# Antibody substitutions at the surface of an HNH endonuclease

The antibody Fv described here covered a patch of an HNH endonuclease made of short strands and loops, where acidic and basic side chains lie among prolines and small polar residues. Structures and effects on binding were all computed, by predicting each complex and assessing its interface, and none was measured.

Target sequence: MPPDVKFCYTCDSDEPHRPLTGKEKAWLKNRTGRRNVDEFLMCKAPSCRNVRTGFNKRPFDPVIRVPLPD

Starting Fv: VH: EVQLVQSGAEVKKPGASVKVSCKASGYTLTSYYMYWVRQAPGQGLEWIGEIFTYEGETNFNEKFKSRATLTVDTSTSTAYLELSSLRSEDTAVYYCARLGRTDYWGQGTLVTVSS VL: DIQMTQSPSSLSASVGDRVTITCKASQNIDDYLAWFQQKPGKAPKGLIYSADTLLSGVPSRFSGSGSGTDFTLTISSLQPEDFATYYCQQNYKKPLTFGQGTKVEIK

This is the structural model for those sequences.
Amino acid sequence: MPPDVKFCYTCDSDEPHRPLTGKEKAWLKNRTGRRNVDEFLMCKAPSCRNVRTGFNKRPFDPVIRVPLPD
Amino acid sequence: EVQLVQSGAEVKKPGASVKVSCKASGYTLTSYYMYWVRQAPGQGLEWIGEIFTYEGETNFNEKFKSRATLTVDTSTSTAYLELSSLRSEDTAVYYCARLGRTDYWGQGTLVTVSS
Amino acid sequence: DIQMTQSPSSLSASVGDRVTITCKASQNIDDYLAWFQQKPGKAPKGLIYSADTLLSGVPSRFSGSGSGTDFTLTISSLQPEDFATYYCQQNYKKPLTFGQGTKVEIK
């Protein structure tokens, strides 16, 4: 599927995004205490890894960035 | 205007440590990863790691994990790379960067390790 | 570790030539591929990320393509300021790794 292009507020530009992987969802649940994180998308710009939902451009303050996988 | 200004060149003996600074201006340092790479003379680029202080997240190249420390001093908007137990093969130019749709690079810091 | 192998290691070309540089990953990296340009004595400069997305301010004569393991950087009409060494880099997983570089020289 083509990348989902959405605005990334930390990049201040439209950037490709992707859904979180299962490991990334588990991490985000633990980090935030949320029960459901399936709605989150991660920015694919270099060294960004910011997250948003379909309609919420800034779901976290301070910013949360998904760790780079091993 | 975003700028990254690095500390000056260093000459060290094997076994010593070096601490390279990277002072950021024009943006909030703690809101972005600070990226670190090095380049030995006449060689290609090598990733050292990156740090994002809000999350406490440091991503390291495992090659450097035992000898490298990445830190940020928010009061001075300065990122640091410290590399210990220096060897001759650590001779390189060290760069800091903030990557993104627009990237910003420090000018580089030459570290020379010689006996 | 994911090995990135560039071809060629060096090339000579004339102003106006179409230049193509390839980069091969030792395993699938989807589109997590960046291209950097570096001139002697200078810091690297990002050109492309996500395989085909130009950084801000990068001239449109630069383009990238590919996915999976095989990637290409193309300069459609080489200019005098394009003499540099070009590096690909994967940012799919740790450690982030660079290709060995491709030096582009003027004929």
């Amino acid at each position: 599927m083509p990348p989902d292009v959405k605005f990334c507020y930390t990049c201040d530009s439209d950037e490709p995004h992707r859904p979180l992987t299962g490991k990334e969802k588990a991490w985000l649940k633990n980090r935030t205490g949320r029960r459901n994180v399936d709605e989150f998308l991660m920015c694919k710009a270099p060294s960004c890894r910011n997250v948003r939902t379909g309609f919420n451009k800034r779901p976290f303050d301070p910013v949360i960035r998904v760790p780079l996988p091993d | 205007e975003v700028q990254l200004v690095q500390s000056g060149a260093e000459v060290k003996k094997p076994g010593a440590s070096v601490k390279v600074s990277c002072k950021a201006s024009g943006y909030t340092l703690t809101s972005y990863y600070m990226y670190w790479v090095r380049q030995a003379p006449g060689q290609g680029l090598e990733w050292i790691g990156e740090i994002f202080t809000y999350e406490g997240e440091t991503n390291f190249n495992e090659k450097f994990k035992s000898r490298a420390t990445l830190t940020v001093d928010t009061s001075t908007s300065t990122a640091y790379l410290e590399l210990s137990s220096l060897r001759s093969e650590d001779t390189a130019v060290y760069y800091c960067a903030r990557l993104g749709r627009t990237d910003y690079w420090g000018q580089g810091t030459l570290v020379t390790v010689s006996s | 570790d994911i090995q990135m192998t560039q071809s060629p290691s060096s090339l000579s070309a004339s102003v106006g030539d179409r230049v193509t540089i390839t980069c091969k990953a030792s395993q699938n990296i989807d589109d997590y591929l960046a291209w950097f340009q570096q001139k002697p004595g200078k810091a690297p400069k990002g050109l492309i990320y996500s395989a085909d997305t130009l950084l801000s301010g990068v001239p449109s004569r630069f383009s990238g393509s590919g996915s999976g393991t095989d990637f290409t950087l193309t300069i459609s009409s080489l200019q005098p300021e394009d003499f540099a060494t070009y590096y690909c880099q994967q940012n799919y997983k740790k450690p982030l790794t660079f290709g060995q570089g491709t030096k582009v020289e003027i004929k």

H: and L: mark heavy- and light-chain residues, and target residues have no prefix. Numbering is sequential along each chain rather than by an antibody scheme. Each mutant was made from and compared with the reference, meaning the best design so far.

## H:Y33->M

H:Y33->M, in CDR-H1, was predicted to impair binding severely. The tyrosine had rested against S47, R49 and R65, whereas the mutant could not be placed reliably on the target. A flexible methionine may have been a poor fit here.

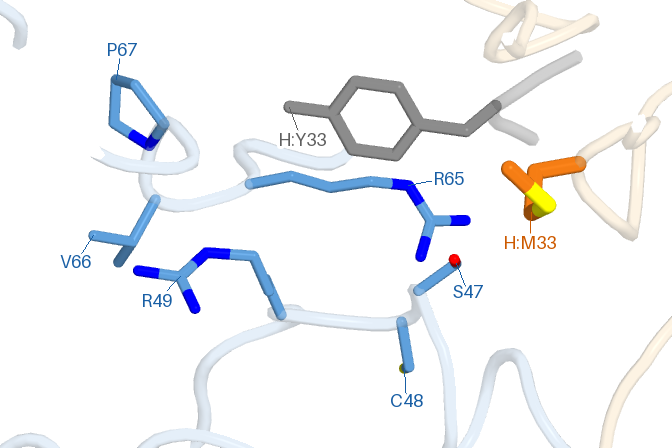
H:Y33->M near S47, R49 and R65, with the old side chain gray, the new one orange and target residues blue. Only one of the repeated predictions is pictured each time, with dashes for its possible hydrogen bonds; the text goes by what most predictions agree on, which may be fewer bonds.

## L:K94->H

With L:K94->H in CDR-L3, predicted affinity fell sharply. The lysine had lain along L68 and D70, with a salt bridge to D70 and a backbone hydrogen bond to P69. Shorter and mostly uncharged, histidine probably could not replace that bridge, although no dependable pose emerged to show it.

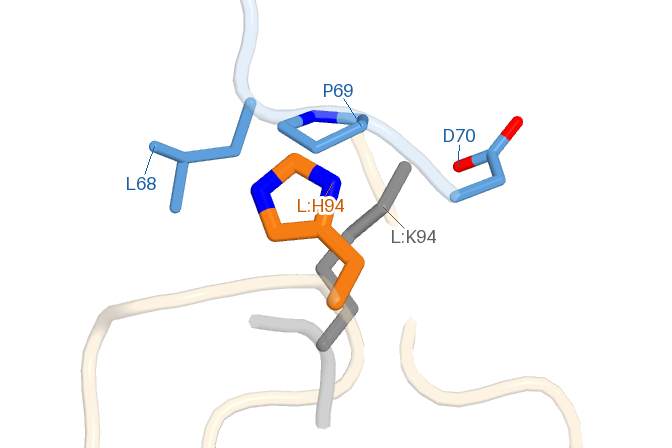
L:K94->H beside L68, P69 and D70.

## H:Y32->R, H:L99->A and L:S50->K

Together, H:Y32->R (CDR-H1), H:L99->A (CDR-H3) and L:S50->K (CDR-L2) were computed to be highly unfavorable. Beforehand, H:Y32 had hydrogen-bonded to the T10 backbone, H:L99 had covered P46, and L:S50 had grazed P16 and K44. The mutant's placement was uncertain, and no single substitution could be blamed.

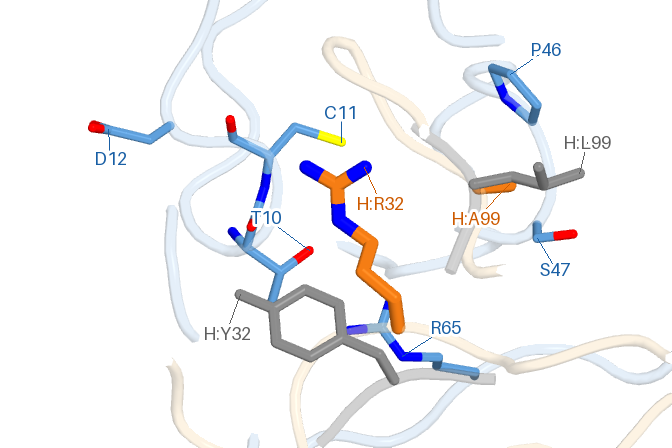
H:Y32->R and H:L99->A overlaid on the reference pose, near T10 and P46.

## H:Y54->D

H:Y54->D, in CDR-H2, left predicted affinity essentially unchanged. Aspartate gave up most of the ring's contact with P62, while H:F52 reached V63 and H:E57 formed a salt bridge with R31, perhaps in compensation.

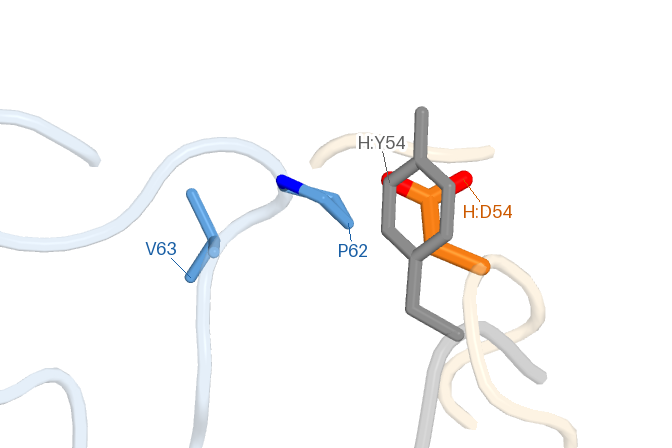
H:Y54->D beside P62 and V63.

## H:F52->N

The modelled interface deteriorated badly with H:F52->N in CDR-H2. Phenylalanine had lain against R65, and the mutant had no trustworthy pose. A small amide presumably lacked the broad face that a ring offers arginine.

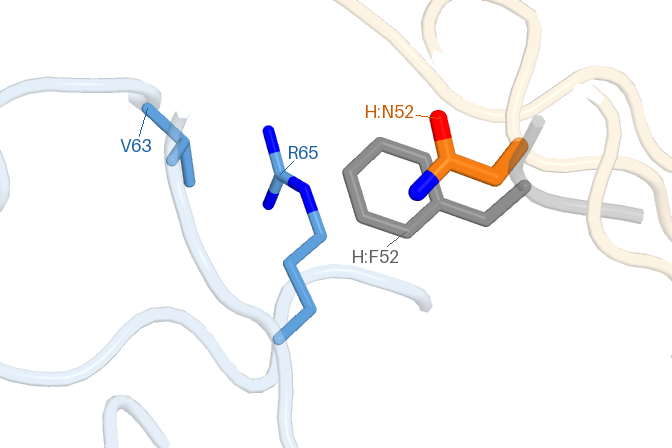
H:F52->N beside V63 and R65.

## H:Y54->V

H:Y54->V was predicted to improve binding and became the reference. Valine kept the contact with P62, and H:F52 and H:E57 gained the same partners as in the aspartate mutant. The advantage may therefore have come from allowing those gains while preserving nonpolar contact with the proline.

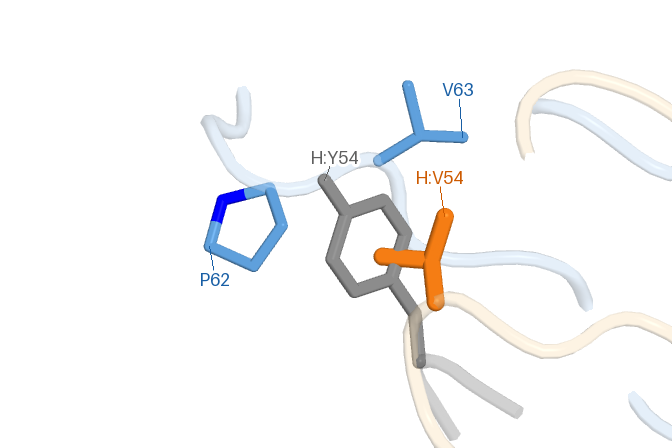
H:Y54->V beside P62 and V63.

## H:Y32->S

H:Y32->S was computed to be neutral and was not kept. Serine lost the hydrogen bond to T10 and only brushed T10 and R65. H:Y33 gained a hydrogen bond to the P46 backbone and H:E55 a salt bridge to R65, but the bridge from H:R101 to E15 was among several losses.

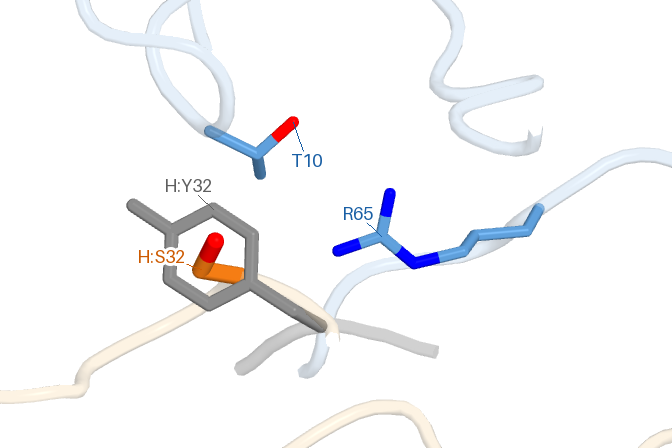
H:Y32->S near T10 and R65.

## H:F52->Y, H:T53->P and L:Y92->D

Predicted affinity decreased when H:F52->Y and H:T53->P in CDR-H2 were combined with L:Y92->D in CDR-L3. The new tyrosine stayed against R65 but left V63, H:53 still lacked a steady partner, and L:92 remained marginal. H:E57 lost its bridge to R31 and L:K93 its contact with P69. These losses could not be traced to one substitution.

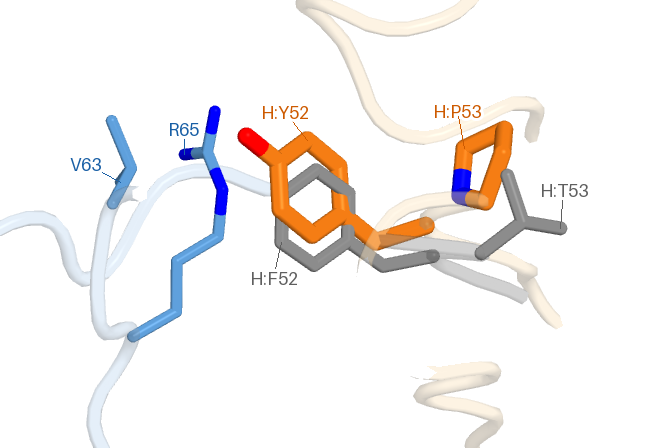
H:F52->Y and H:T53->P near V63 and R65.

## H:S31->G, H:Y33->V, H:F52->Y and H:V54->E

The modelled interface improved with H:S31->G and H:Y33->V in CDR-H1 plus H:F52->Y and H:V54->E in CDR-H2, and all four were carried forward. Glycine preserved the backbone hydrogen bond to R65, and valine kept S47 but released R65. H:Y52 stayed against R65 and added a hydrogen bond to the S47 backbone, while H:E54 left P62 to skim Y9 and V63.

Elsewhere, H:E55 paired with R65, and H:R98 and H:R101 hydrogen-bonded to C11 and E15, respectively. Salt bridges to R31 and R49 disappeared, as did the bond from H:Y32 to T10. Credit belonged to the set, which also showed that H:33 did not always need a ring.

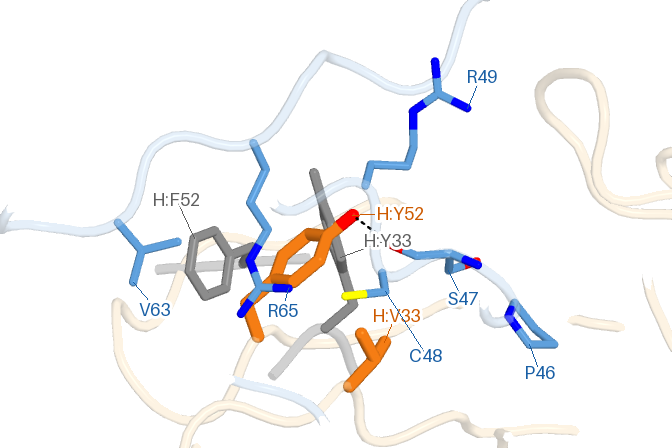
H:Y33->V and H:F52->Y around S47, V63 and R65.

## L:Y32->K

L:Y32->K, in CDR-L1, was computed to be strongly unfavorable. A hydrogen bond to R18 gave way to a positive charge close to that arginine, making repulsion the likely cause. H:N59 also lost touch with L68.

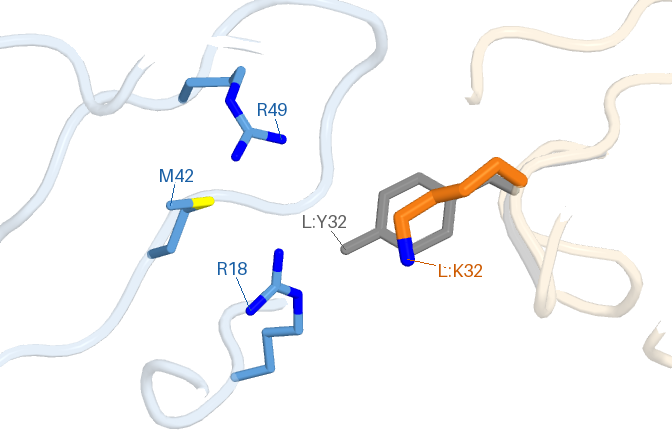
L:Y32->K near R18, M42 and R49.

## H:Y32->S in the H:G31 background

Predicted affinity increased when H:Y32->S was repeated, and the mutant became the reference. Here the tyrosine had only grazed T10, whereas serine formed a backbone-to-backbone hydrogen bond with it, and H:R101 bonded to the D14 backbone. Unlike before, there was no tyrosine hydrogen bond to sacrifice, and the altered neighbors may have let the main chain approach.

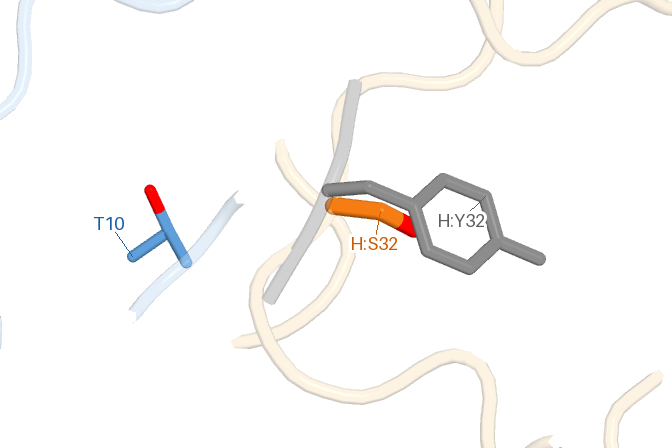
H:Y32->S beside T10.

## H:E50->Y

H:E50->Y, in CDR-H2, made little difference to predicted binding and was set aside. Ring contact replaced the hydrogen bond to S47. New contacts with C48 and P69 apparently balanced a loosening of H:N59 and L:K94 from the target's C-terminal tail.

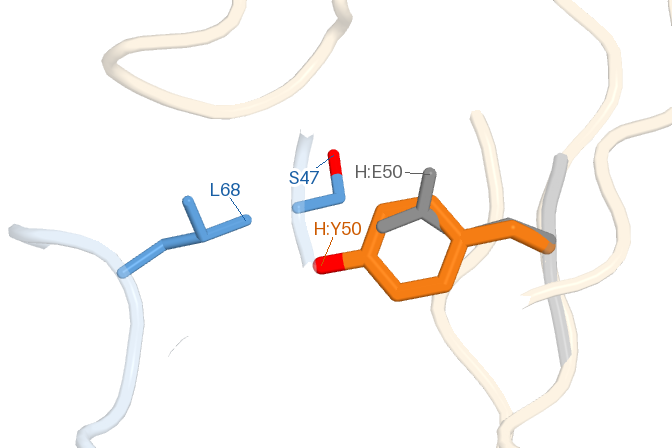
H:E50->Y near S47 and L68.

## H:L99->P, H:T102->L and L:L55->A

H:L99->P and H:T102->L in CDR-H3, with L:L55->A in CDR-L2, were computed to be favorable and entered the reference. Proline maintained contact with P46, leucine came lightly against C11 and D12, and L:55 still had no steady partner. L:N91 gained contact with P46 and H:Y52 with S47, while H:R101 lost its backbone bond to E15. Closer packing around P46 and S47 may have helped, but no substitution was tested alone.

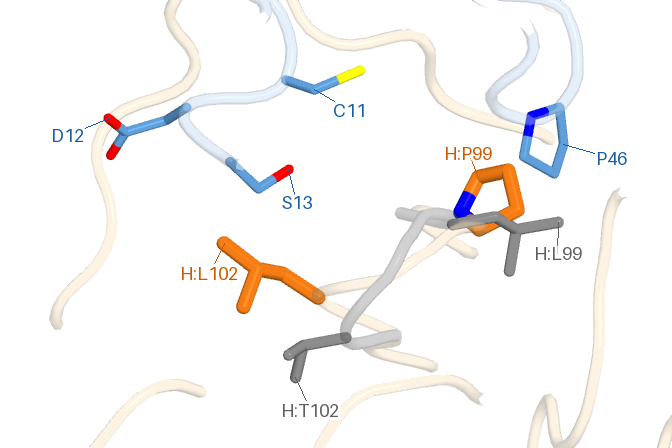
H:L99->P and H:T102->L near C11, D12 and P46.

## L:K94->E

L:K94->E was predicted to impair binding. Glutamate kept none of the lysine's contacts with L68, P69 and D70, and H:N59 and L:K93 also lost contacts with this tail, despite heavy-chain gains elsewhere. As with histidine, losing the positive partner for D70 was a plausible cause.

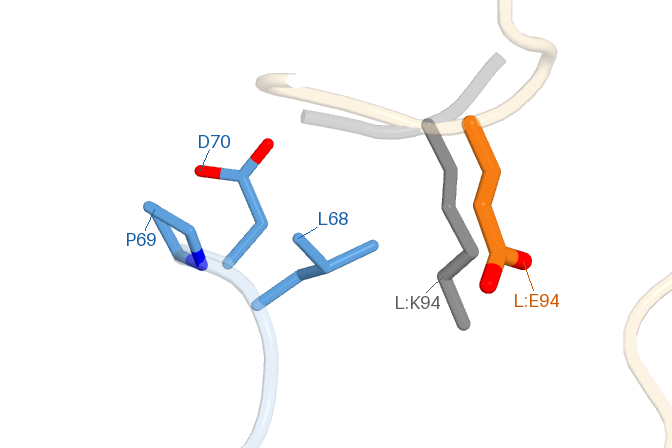
L:K94->E beside L68, P69 and D70.

## H:T30->Q

Predicted affinity held steady with H:T30->Q in CDR-H1, which was not adopted. Threonine had scarcely reached T10 and glutamine found no lasting partner, suggesting little was at stake.

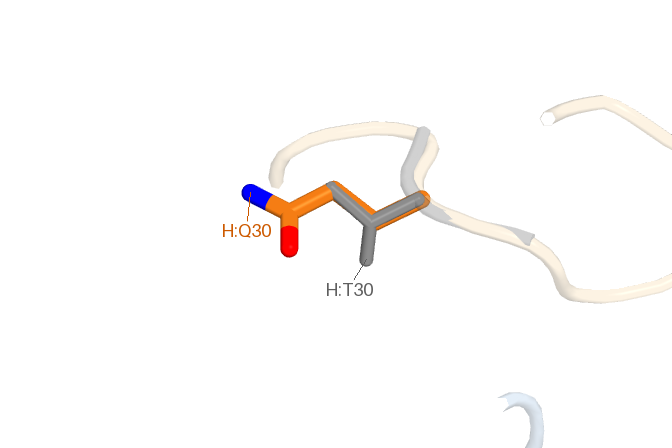
H:T30->Q, with no target residue close enough to be drawn.

## H:R101->N, L:Y49->D and L:N91->T

Combining H:R101->N (CDR-H3), L:Y49->D (framework) and L:N91->T (CDR-L3) made the modelled interface deteriorate markedly. L:Y49 had hydrogen-bonded to E15 and spread over E15, P16, A45 and P46, whereas aspartate put a like charge near E15. H:N101 replaced faint contacts with a backbone bond to E15, and L:T91 retained P46. Hydrogen bonds from H:Y35 to S47 and L:S50 to K44 vanished. The aspartate was the likeliest culprit, though it was not isolated.

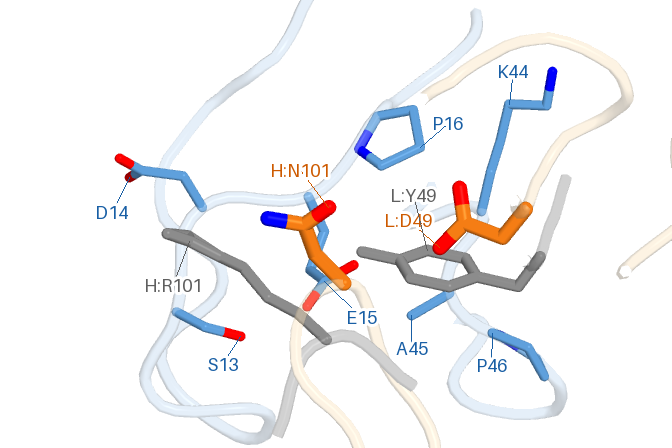
L:Y49->D and H:R101->N around E15, P16 and P46.

## L:Y92->F

L:Y92->F was computed to have no clear effect, so tyrosine stayed. Both rings merely skirted L68 and P69, and the hydroxyl appeared dispensable.

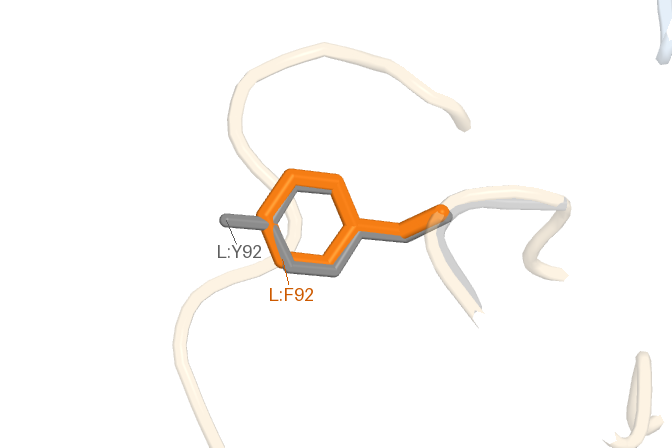
L:Y92->F, with no target residue close enough to be drawn.

## L:L96->I

The modelled interface was about as good after L:L96->I in CDR-L3, and the reference stood. Isoleucine turned a glancing contact with L68 into a firmer one and H:R101 regained its backbone bond to E15, but neither brought an evident benefit.

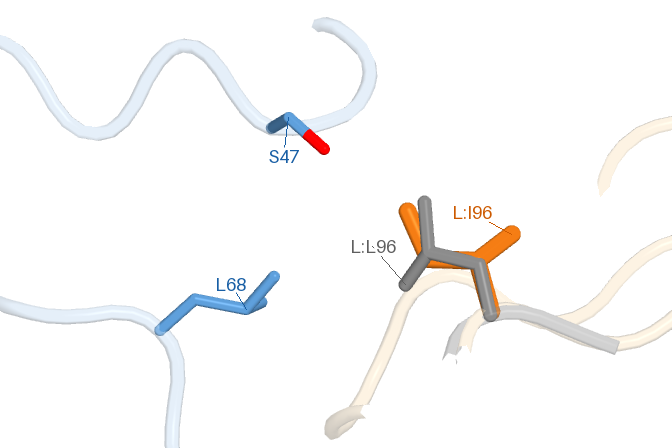
L:L96->I near S47 and L68.

## The resulting design

The best design carried H:S31->G, H:Y32->S, H:Y33->V, H:F52->Y, H:Y54->E, H:L99->P, H:T102->L and L:L55->A. Its interface was modelled with confidence, and its predicted binding was far better than that of the starting Fv.

Final Fv: VH: EVQLVQSGAEVKKPGASVKVSCKASGYTLTGSVMYWVRQAPGQGLEWIGEIYTEEGETNFNEKFKSRATLTVDTSTSTAYLELSSLRSEDTAVYYCARPGRLDYWGQGTLVTVSS VL: DIQMTQSPSSLSASVGDRVTITCKASQNIDDYLAWFQQKPGKAPKGLIYSADTLASGVPSRFSGSGSGTDFTLTISSLQPEDFATYYCQQNYKKPLTFGQGTKVEIK

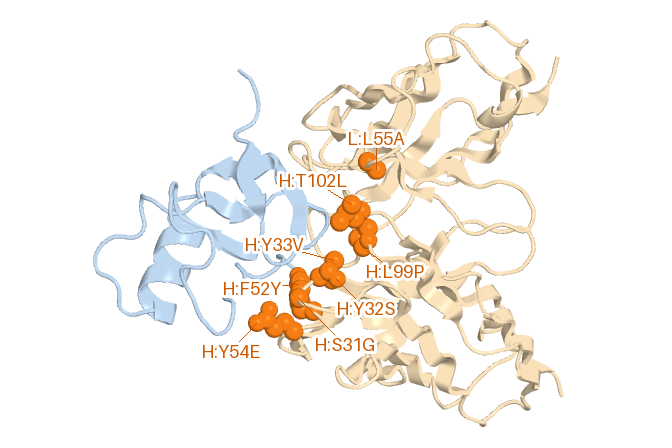
The final complex, with the target pale blue, the binder pale orange and side chains that differ from the start as orange spheres.

## What the target wants from a binder

The predictions favored lysine at L:94 opposite D70, tyrosine at L:32 to hydrogen-bond with R18, and an aromatic ring at H:52 against R65. The best model also had L:Y49 across E15 and P46, and acidic L:D31, H:E54 and H:E55 facing K44, R58 and R65, respectively, although H:E54 also lay near acidic D61.

Small residues at H:31 and H:32 suited backbone bonding to R65 and T10, with serine's benefit depending on its surroundings. Within favorable combinations, compact H:V33 and H:P99 fitted S47 and P46. The substitutions tried at H:30, H:50, L:92 and L:96 were neutral on their own.

The predictions argued against methionine at H:33, asparagine at H:52 and giving up the lysine at L:94. They also disfavored a positive charge beside R18 and, less certainly, a negative one beside E15.